# Designing a minibinder for ribosomal RNA large subunit methyltransferase H

The target was ribosomal RNA large subunit methyltransferase H from a Gracilibacteria bacterium.

Target sequence: MIKIYIFVDSYKHFENSIKEYEKRLGKDIELIKIKPSKKTDSNSIIIDETNLLKEKLKKEKAYKVVLNPNGKSFQTETFLDFVERKKLNYGNLVFCVGGAYGFDYKLLKSSIDFEMKLGDFTMPHSLALLVLLEQIYRIQMMKKGTSYHK

Starting minibinder: GEEEEEINEEALEEYKKELEEFAKEKFEEIKKDPGGDFEEDFAILSIGLISMLLDFMSDHPGLSPELQEKAYEAFSKKIDELKEALKQ

Predicted complex (target, then binder):
């Protein structure tokens, strides 16, 4: 089971694409939208959203991955291996996508197992979610092909 | 400057052209081989469109927020057009 937390009000331009991947992934994923902090300064927003995520993660029995621009990147094949090994070893896998300002990753570190990046440039959080969903879908298609070649 | 802005606007128009060419090419491939190496599935076409958006953004890191929004709009419109076309 793969669960995805994202801090977002609206996916905007990416709404229809995200819905199509959510539909296609079906029961293999659970997408959980968390309302962004209503505070007005970026530091307060970062701290609020980080602490709320930490509370959500306390209840998760899973391997916990946060998207961080400074995290580790994957090729498609190594991402497949990563996801399958973590699902085998931990049963469940959780991905965390930050809001507009991201998280306090130092504060978050005690609550997560791995920091991952999707690319070498800054992207809106809804696009980051779309890219993550595409990567998960792509590795699932690779699994179907691999099973077929038994 | 003004020259940089012109270059970025030209790049955006080229991106939009590439979206049109990609969609046209993929629809022709789907017609010719409806059960072949490519799935006719919306998600497979979306992989290509997502890759094109990411390449454009990566190649043009200095884009203004306004031009970034226009790229997102072009992507979204093409996704919607492909989704509608695949229903037929």
């Amino acid at each position: 089971m793969i669960k995805i937390y994202i801090f977002v009000d609206s996916y905007k331009h990416f709404e229809n694409s995200i819905k199509e991947y959510e539909k296609r992934l079906g029961k293999d994923i659970e997408l959980i939208k968390i309302k962004p902090s209503k505070k007005t300064d970026s530091n307060s927003i970062i701290i609020d959203e980080t602490n709320l995520l930490k509370e959500k993660l306390k209840k998760e029995k899973a391997y916990k991955v946060v998207l961080n621009p400074n995290g580790k990147s994957f090729q498609t094949e190594t991402f497949l291996d990563f996801v399958e090994r973590k699902k085998l070893n931990y049963g469940n896998l959780v991905f965390c996508v930050g809001g507009a300002y991201g998280f306090d990753y130092k504060l978050l570190k005690s609550s997560i197992d791995f920091e991952m990046k999707l690319g070498d440039f800054t992207m809106p959080h809804s696009l980051a979610l779309l890219v993550l969903l595409e990567q998960i879908y792509r590795i699932q298609m690779m699994k179907k092909g691999t099973s077929y070649h038994k | 400057g003004e020259e940089e802005e012109e270059i970025n606007e030209e790049a955006l128009e080229e991106y939009k052209k590439e979206l049109e060419e990609f969609a046209k090419e993929k629809f022709e491939e789907i017609k010719k081989d409806p059960g072949g190496d490519f799935e006719e599935d919306f998600a497979i076409l979306s992989i290509g469109l997502i890759s094109m958006l990411l390449d454009f953004m990566s190649d043009h890191p200095g884009l203004s927020p306004e031009l970034q929004e226009k790229a997102y709009e072009a992507f979204s419109k093409k996704i919607d057009e492909l989704k509608e076309a695949l229903k037929q």

All structures and effects on binding here are a model's predictions, and none was measured.

## 1. I to M at position 79

With I to M at position 79, predicted affinity increased, and this mutant became the best design so far. In the binder's third helix, I79 had grazed the target's S17, whereas the longer, more flexible methionine also brushed Y21.

Nearby, the binder's F42 gained contact with the target's Y21 and Y137, and its E39 with M141. Binder S46 lost its packing against target Y21, and binder K83 its salt bridge to target E20. The benefit may have come from this wider resettling.

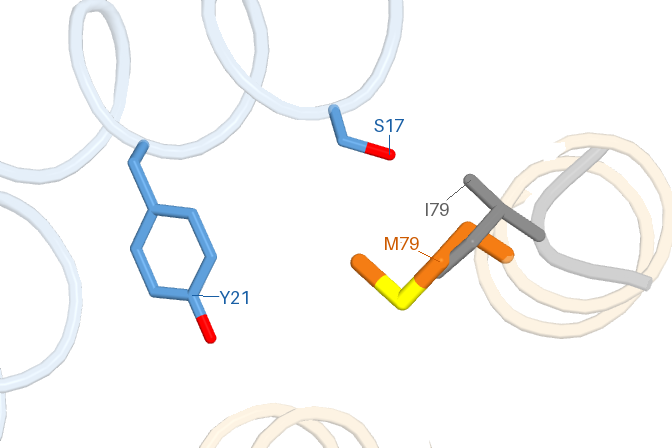
I to M at position 79 beside target S17 and Y21, with the old side chain in gray, the new one in orange and target residues in blue. These views use one predicted model apiece and draw its polar contacts as dashes; some don't hold up in repeat predictions, and the text doesn't count them.

## 2. Y to F at position 72

The form with Y to F at position 72 was predicted to perform on a par with the best design so far, and was not kept. Both rings lay against the target's loop residues H13, F14 and P124, suggesting that the tyrosine hydroxyl added little.

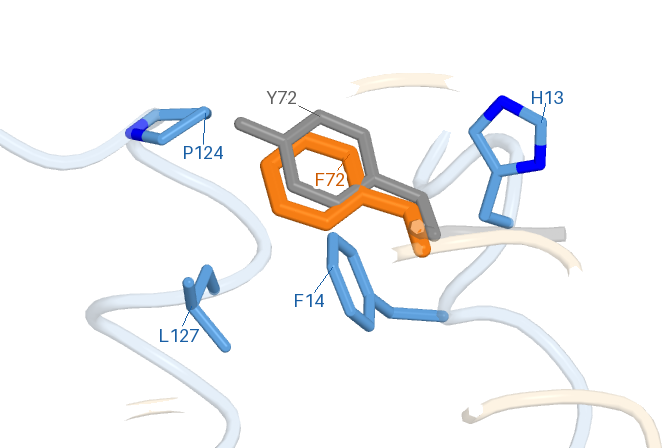
Y to F at position 72, with target H13, F14, P124 and L127.

## 3. E to D at position 39

When E to D was made at position 39, modelled binding stayed put, so glutamate remained. In the binder's second helix, E39 formed a salt bridge with the target's R24, hydrogen-bonded to Y137, and rested against Y137 and M141. The shorter aspartate lost that packing but kept the salt bridge and made a backbone hydrogen bond to Y137, which apparently sufficed.

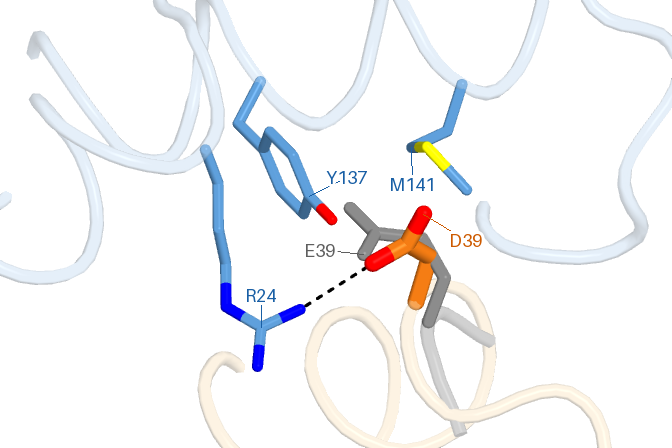
E to D at position 39, with target R24, Y137 and M141.

## 4. L to Q at position 53 and F to W at position 75

After L to Q at position 53 and F to W at position 75, the binder showed a large loss in predicted affinity, and both were discarded. Binder L53 had touched the target's F14 and L127, and binder F75 its F14 and L130.

The mutant could not be placed reliably, so its contacts are unknown. A polar amide may have suited this greasy patch poorly, or tryptophan may have been too bulky, but the effects cannot be separated.

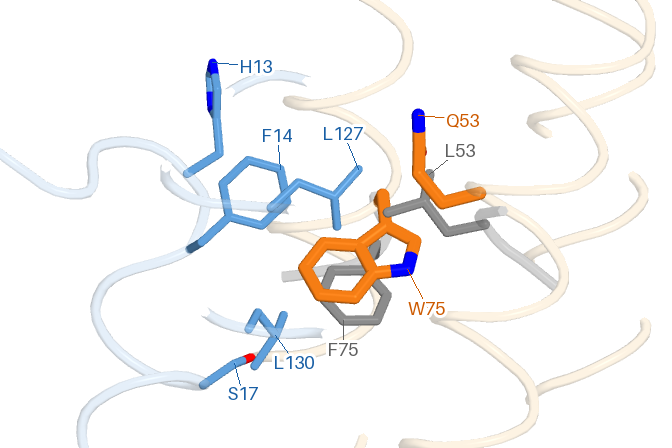
L to Q at position 53 and F to W at position 75, with target H13, F14, S17, L127 and L130.

## 5. E to K at position 73

With E to K at position 73, expected affinity held steady, and the replacement was dropped. Both side chains leaned on the target's H13, so charge seemed unimportant at this spot on the third helix.

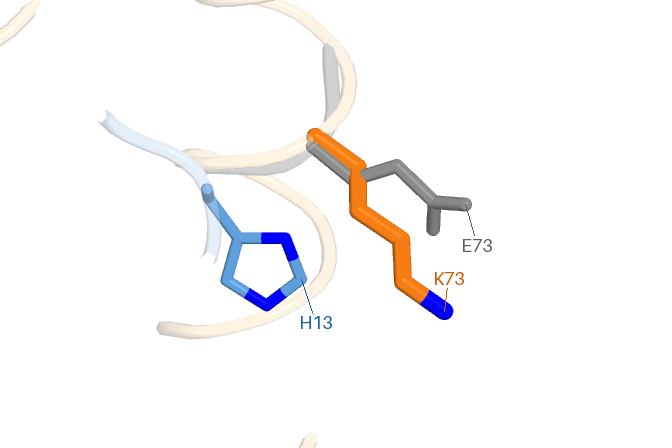
E to K at position 73, with target H13.

## 6. E to D at position 39 and I to V at position 44

The mutant combining E to D at position 39 with I to V at position 44 was predicted to match the best design so far, which stayed in place. Aspartate again held the target's R24 and Y137. Binder I44 had only skimmed target Y148, and the smaller valine made no lasting contact, so that touch was probably dispensable.

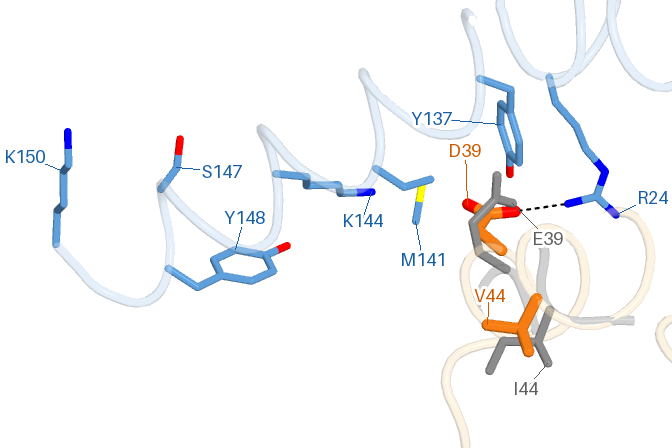
E to D at position 39 and I to V at position 44, with target residues including R24, Y137 and Y148.

## 7. S to Y at position 58 and E to F at position 69

Making S to Y at position 58 and E to F at position 69 sent predicted binding sharply down, and neither was retained. Binder S58 had sat against the target's F121, while binder E69 had hydrogen-bonded to its H13.

No trustworthy bound arrangement emerged. Tyrosine may have crowded a space that fitted serine, and phenylalanine could not supply the hydrogen bond, but neither can be blamed individually.

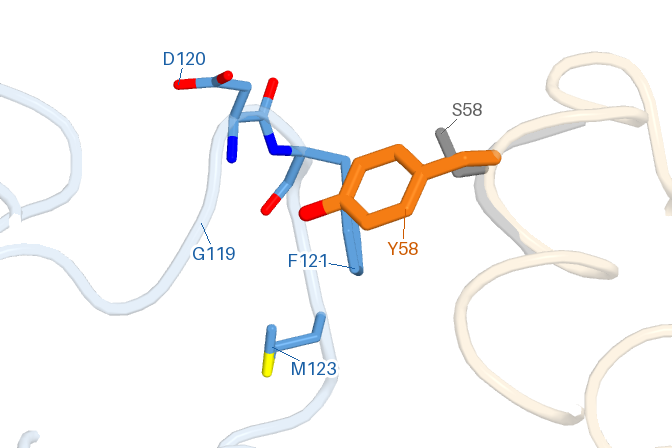
S to Y at position 58, laid onto the earlier design's pose, with target G119, D120, F121 and M123.

## 8. E to M at position 40 and F to N at position 75

After E to M at position 40 and F to N at position 75, computed affinity fell far below that of the best design so far, and the pair was rejected. Position 40 merely traded a faint touch on the target's S147 for one on Y148.

The small, polar asparagine lost F75's hold on target F14 and L130, making it the likelier cause, though it was not tested alone. Binder E39 and F42 also lost some packing, and the return of K83's salt bridge to target E20 did not compensate.

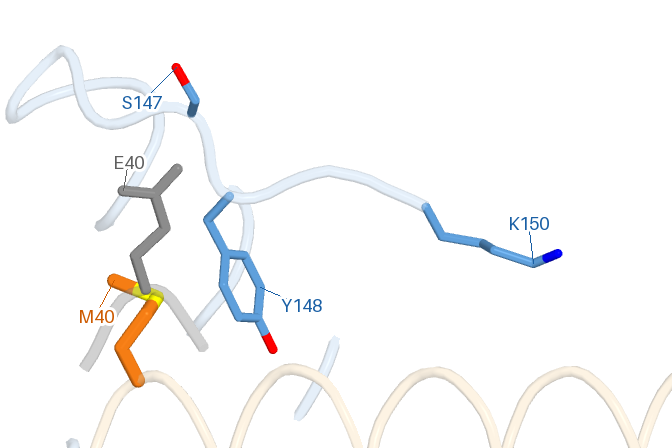
E to M at position 40, with target S147, Y148 and K150.

## 9. F to L at position 42

With F to L at position 42, predicted affinity barely moved, and phenylalanine stayed. Its ring had spanned the target's E20, Y21, R24 and Y137, while leucine only brushed E20 and R24.

Binder S46 exchanged a hydrogen bond to target Y21 for packing, and binder E39 gained a salt bridge to target K23 while nearing the like-charged E20. These adjustments may have offset the missing ring.

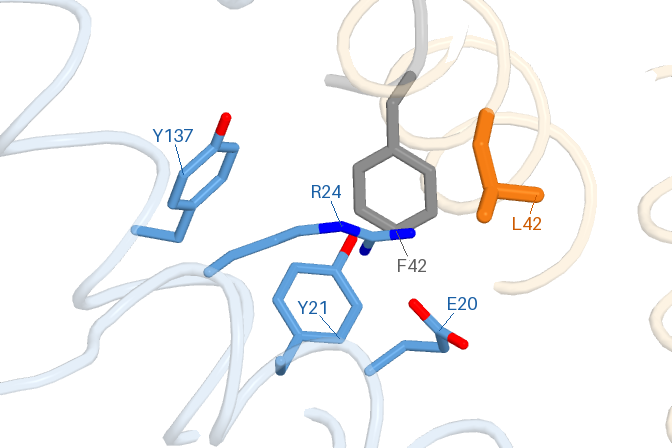
F to L at position 42, with target E20, Y21, R24 and Y137.

## 10. F to Y at position 42

The form with F to Y at position 42 performed about as well as the best design so far in the predictions, and was set aside. Tyrosine covered the same target residues as phenylalanine, and the salt bridge from binder K83 to target E20 reappeared. The hydroxyl seemed to fit without adding anything useful.

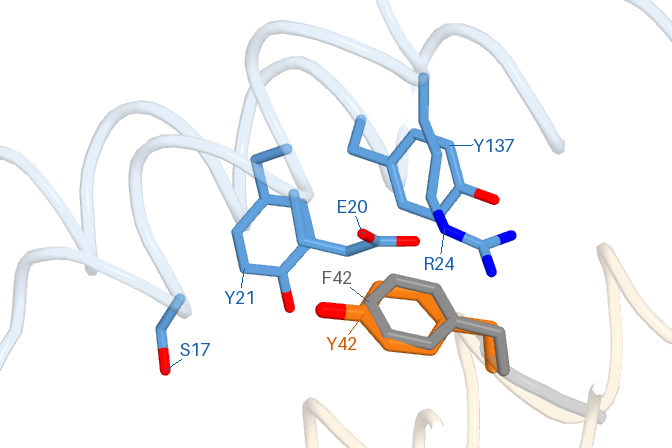
F to Y at position 42, with target S17, E20, Y21, R24 and Y137.

## 11. E to G at position 73

Making E to G at position 73 left modelled binding about level, and glutamate was retained. Glycine hardly reached the target's H13, which glutamate had rested against. Together with the lysine result, this suggested that the side chain contributed little.

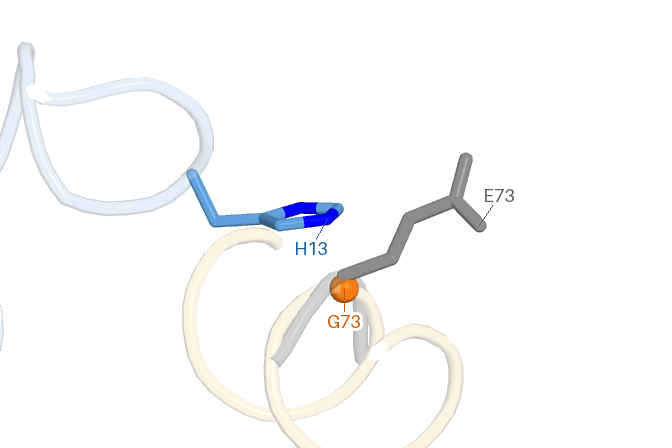
E to G at position 73, with target H13.

## 12. F to I at position 75

After I replaced F at position 75, the binder showed a clear loss in predicted affinity, and the mutant was discarded. Isoleucine only grazed the target's F14 and no longer reached L130. Being hydrophobic was apparently not enough, and the site seemed to need the reach and flat face of a ring like phenylalanine's.

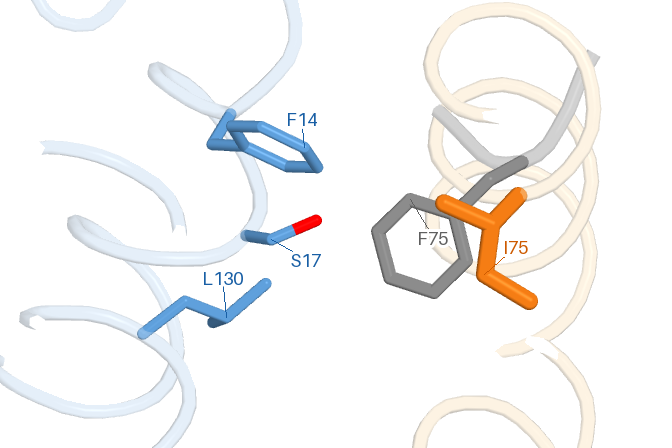
F to I at position 75, with target F14, S17 and L130.

## 13. E to D at position 69

With E to D at position 69, expected affinity was essentially unchanged, and the replacement was not adopted. The shorter acid lost the hydrogen bond to the target's H13 and kept only a glancing contact. That bond therefore looked optional, and its loss alone was unlikely to explain mutant 7.

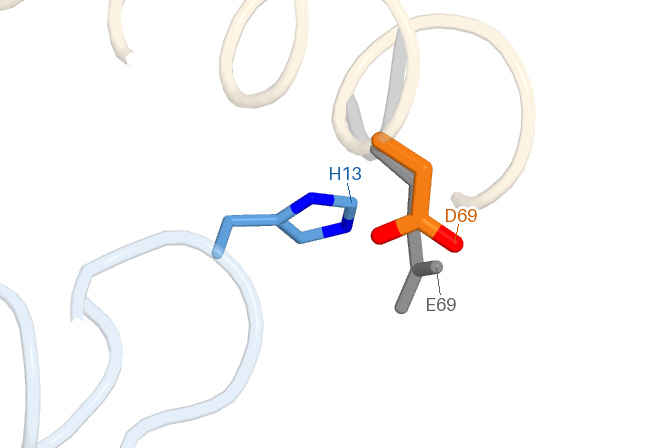
E to D at position 69, with target H13.

## 14. I to F at position 50 and E to V at position 69

The form with I to F at position 50 and E to V at position 69 was predicted to perform far worse than the best design so far, and was dropped. Binder I50 had nestled among the target's Y21, L130 and E134. Phenylalanine also reached V131, while valine at 69 touched target H13 without a hydrogen bond.

The binder shifted, forming new hydrogen bonds elsewhere but losing packing at its E39, F42 and I47. A large ring may have levered the second helix out of place, although valine's share remains unknown.

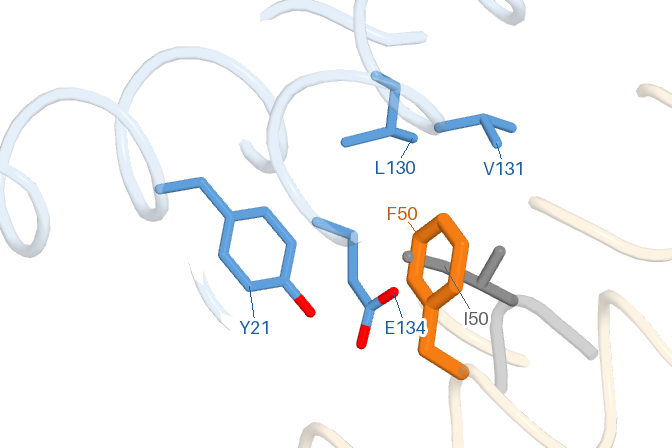
I to F at position 50, with target Y21, L130, V131 and E134.

## 15. F to Y at position 75

When F to Y was made at position 75, predicted binding stayed about the same, so phenylalanine remained. Tyrosine preserved contact with the target's F14 and L130 and added a hydrogen bond to S17. Keeping the six-membered ring probably explained why it was tolerated, while the extra bond brought no evident gain.

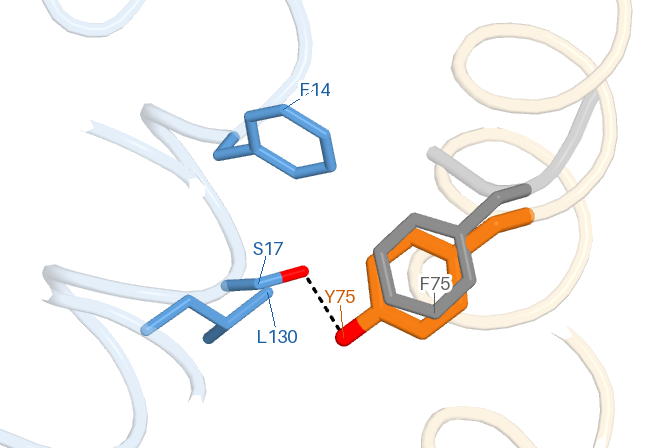
F to Y at position 75, with target F14, S17 and L130.

## 16. F to S at position 38 and K to L at position 83

After F to S at position 38 and K to L at position 83, the binder gained predicted affinity, and this mutant became the best design so far. Binder F38 had made no stable contact, and serine lightly touched the target's R24. Leucine at 83 lay against target E20, as lysine had.

These small differences do not explain the gain. Shedding an unengaged ring or placing helix-friendly leucine at 83 could have helped, but neither replacement was tested alone.

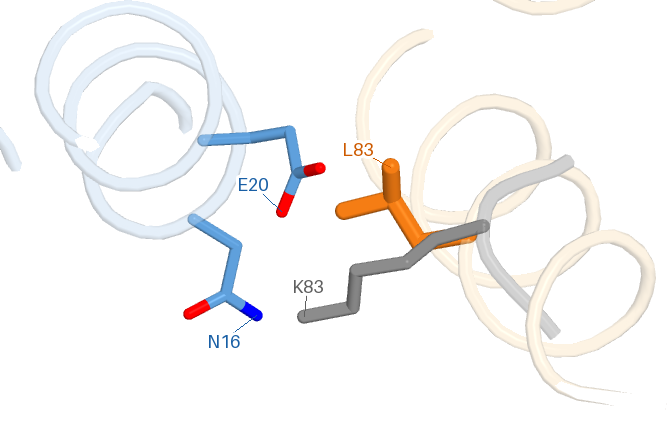
K to L at position 83, with target N16 and E20.

## 17. E to D at position 39

With E to D at position 39 in this new background, computed affinity again held level, and glutamate stayed. Aspartate kept the salt bridge to the target's R24 and added one to K144, while binder S38 hydrogen-bonded to R24. The extra polar contacts brought no advantage, perhaps because they competed with water.

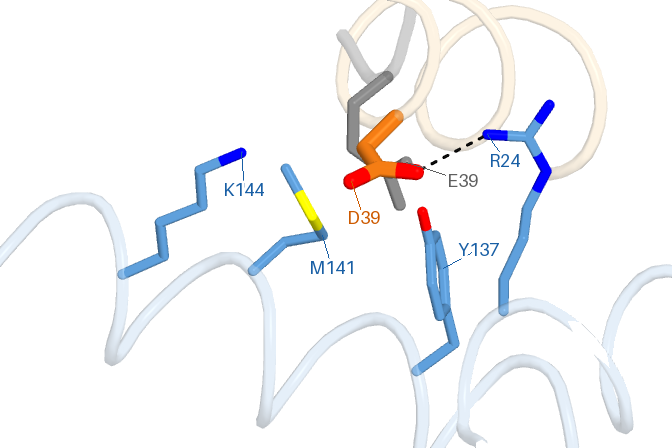
E to D at position 39, with target R24, Y137, M141 and K144.

## 18. E to Q at position 73

The form with E to Q at position 73 was predicted to equal the best design so far, and was not kept. Neutral glutamine rested on the target's H13 just as glutamate had, again suggesting indifference to charge. Binder L53 lost contact with target F14 at no apparent cost.

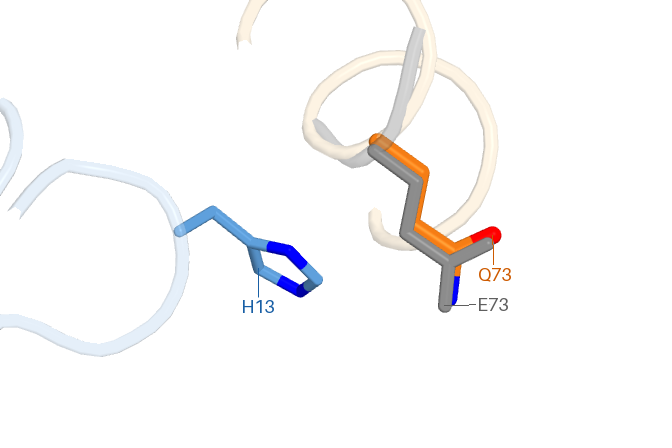
E to Q at position 73, with target H13.

## 19. Y to H at position 72

Making Y to H at position 72 left modelled binding much as it was, and tyrosine remained. The smaller ring still met the target's H13 and F14 but lost P124, while binder M57 gained contact with target L127. Covering H13 and F14 seemed to be enough.

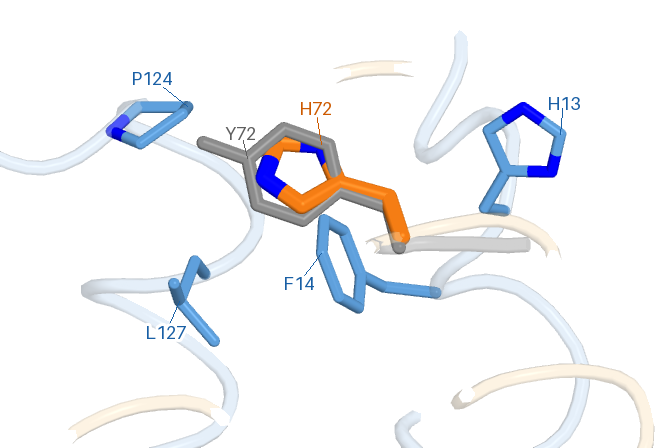
Y to H at position 72, with target H13, F14, P124 and L127.

## The final design

The best design overall was mutant 16, carrying I to M at position 79, F to S at position 38 and K to L at position 83. It was predicted to bind far better than the starting design, with a confidently modelled interface.

Final sequence: GEEEEEINEEALEEYKKELEEFAKEKFEEIKKDPGGDSEEDFAILSIGLISMLLDFMSDHPGLSPELQEKAYEAFSKKMDELLEALKQ

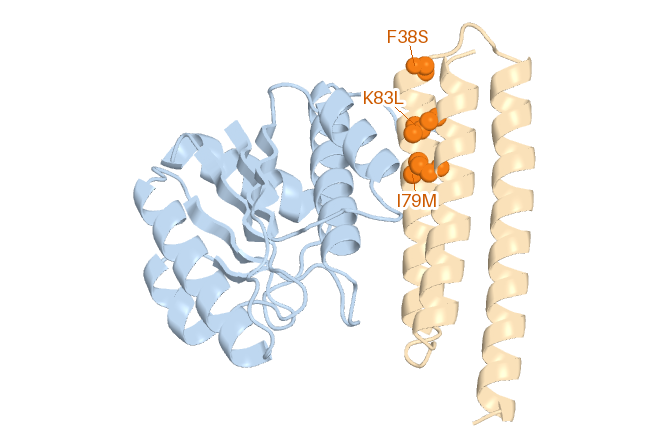
The final complex, with the target in pale blue, the binder in pale orange and side chains that differ from the start as orange spheres.

## What this target wants

The predictions favored a hydrophobic face built from the binder's second and third helices. Binder I47, I50, L53, L54 and M57 covered a target surface including F14, Y21, F121, L127, L130, V131 and E134, though none was varied alone. The clearest preference was at binder position 75, for phenylalanine or tyrosine against target F14 and L130.

Around that core, the predictions favored methionine over isoleucine at binder position 79, and serine at 38 together with leucine at 83. Either acid served at 39, facing target R24. Position 42 accepted F, Y or L, position 72 accepted Y, F or H, and position 73 tolerated everything tried. Binder S46, S76 and D80 supplied hydrogen bonds to target Y21, H13 and N16 respectively, but their value went untested.

The predictions argued against isoleucine at 75 and, with less certainty because the replacements came in pairs, against asparagine or tryptophan there, glutamine at 53, and large rings at 50, 58 or 69. Extra hydrogen bonds and salt bridges did not by themselves signal better predicted binding, so preserving the fit of the hydrophobic core looked like the first priority.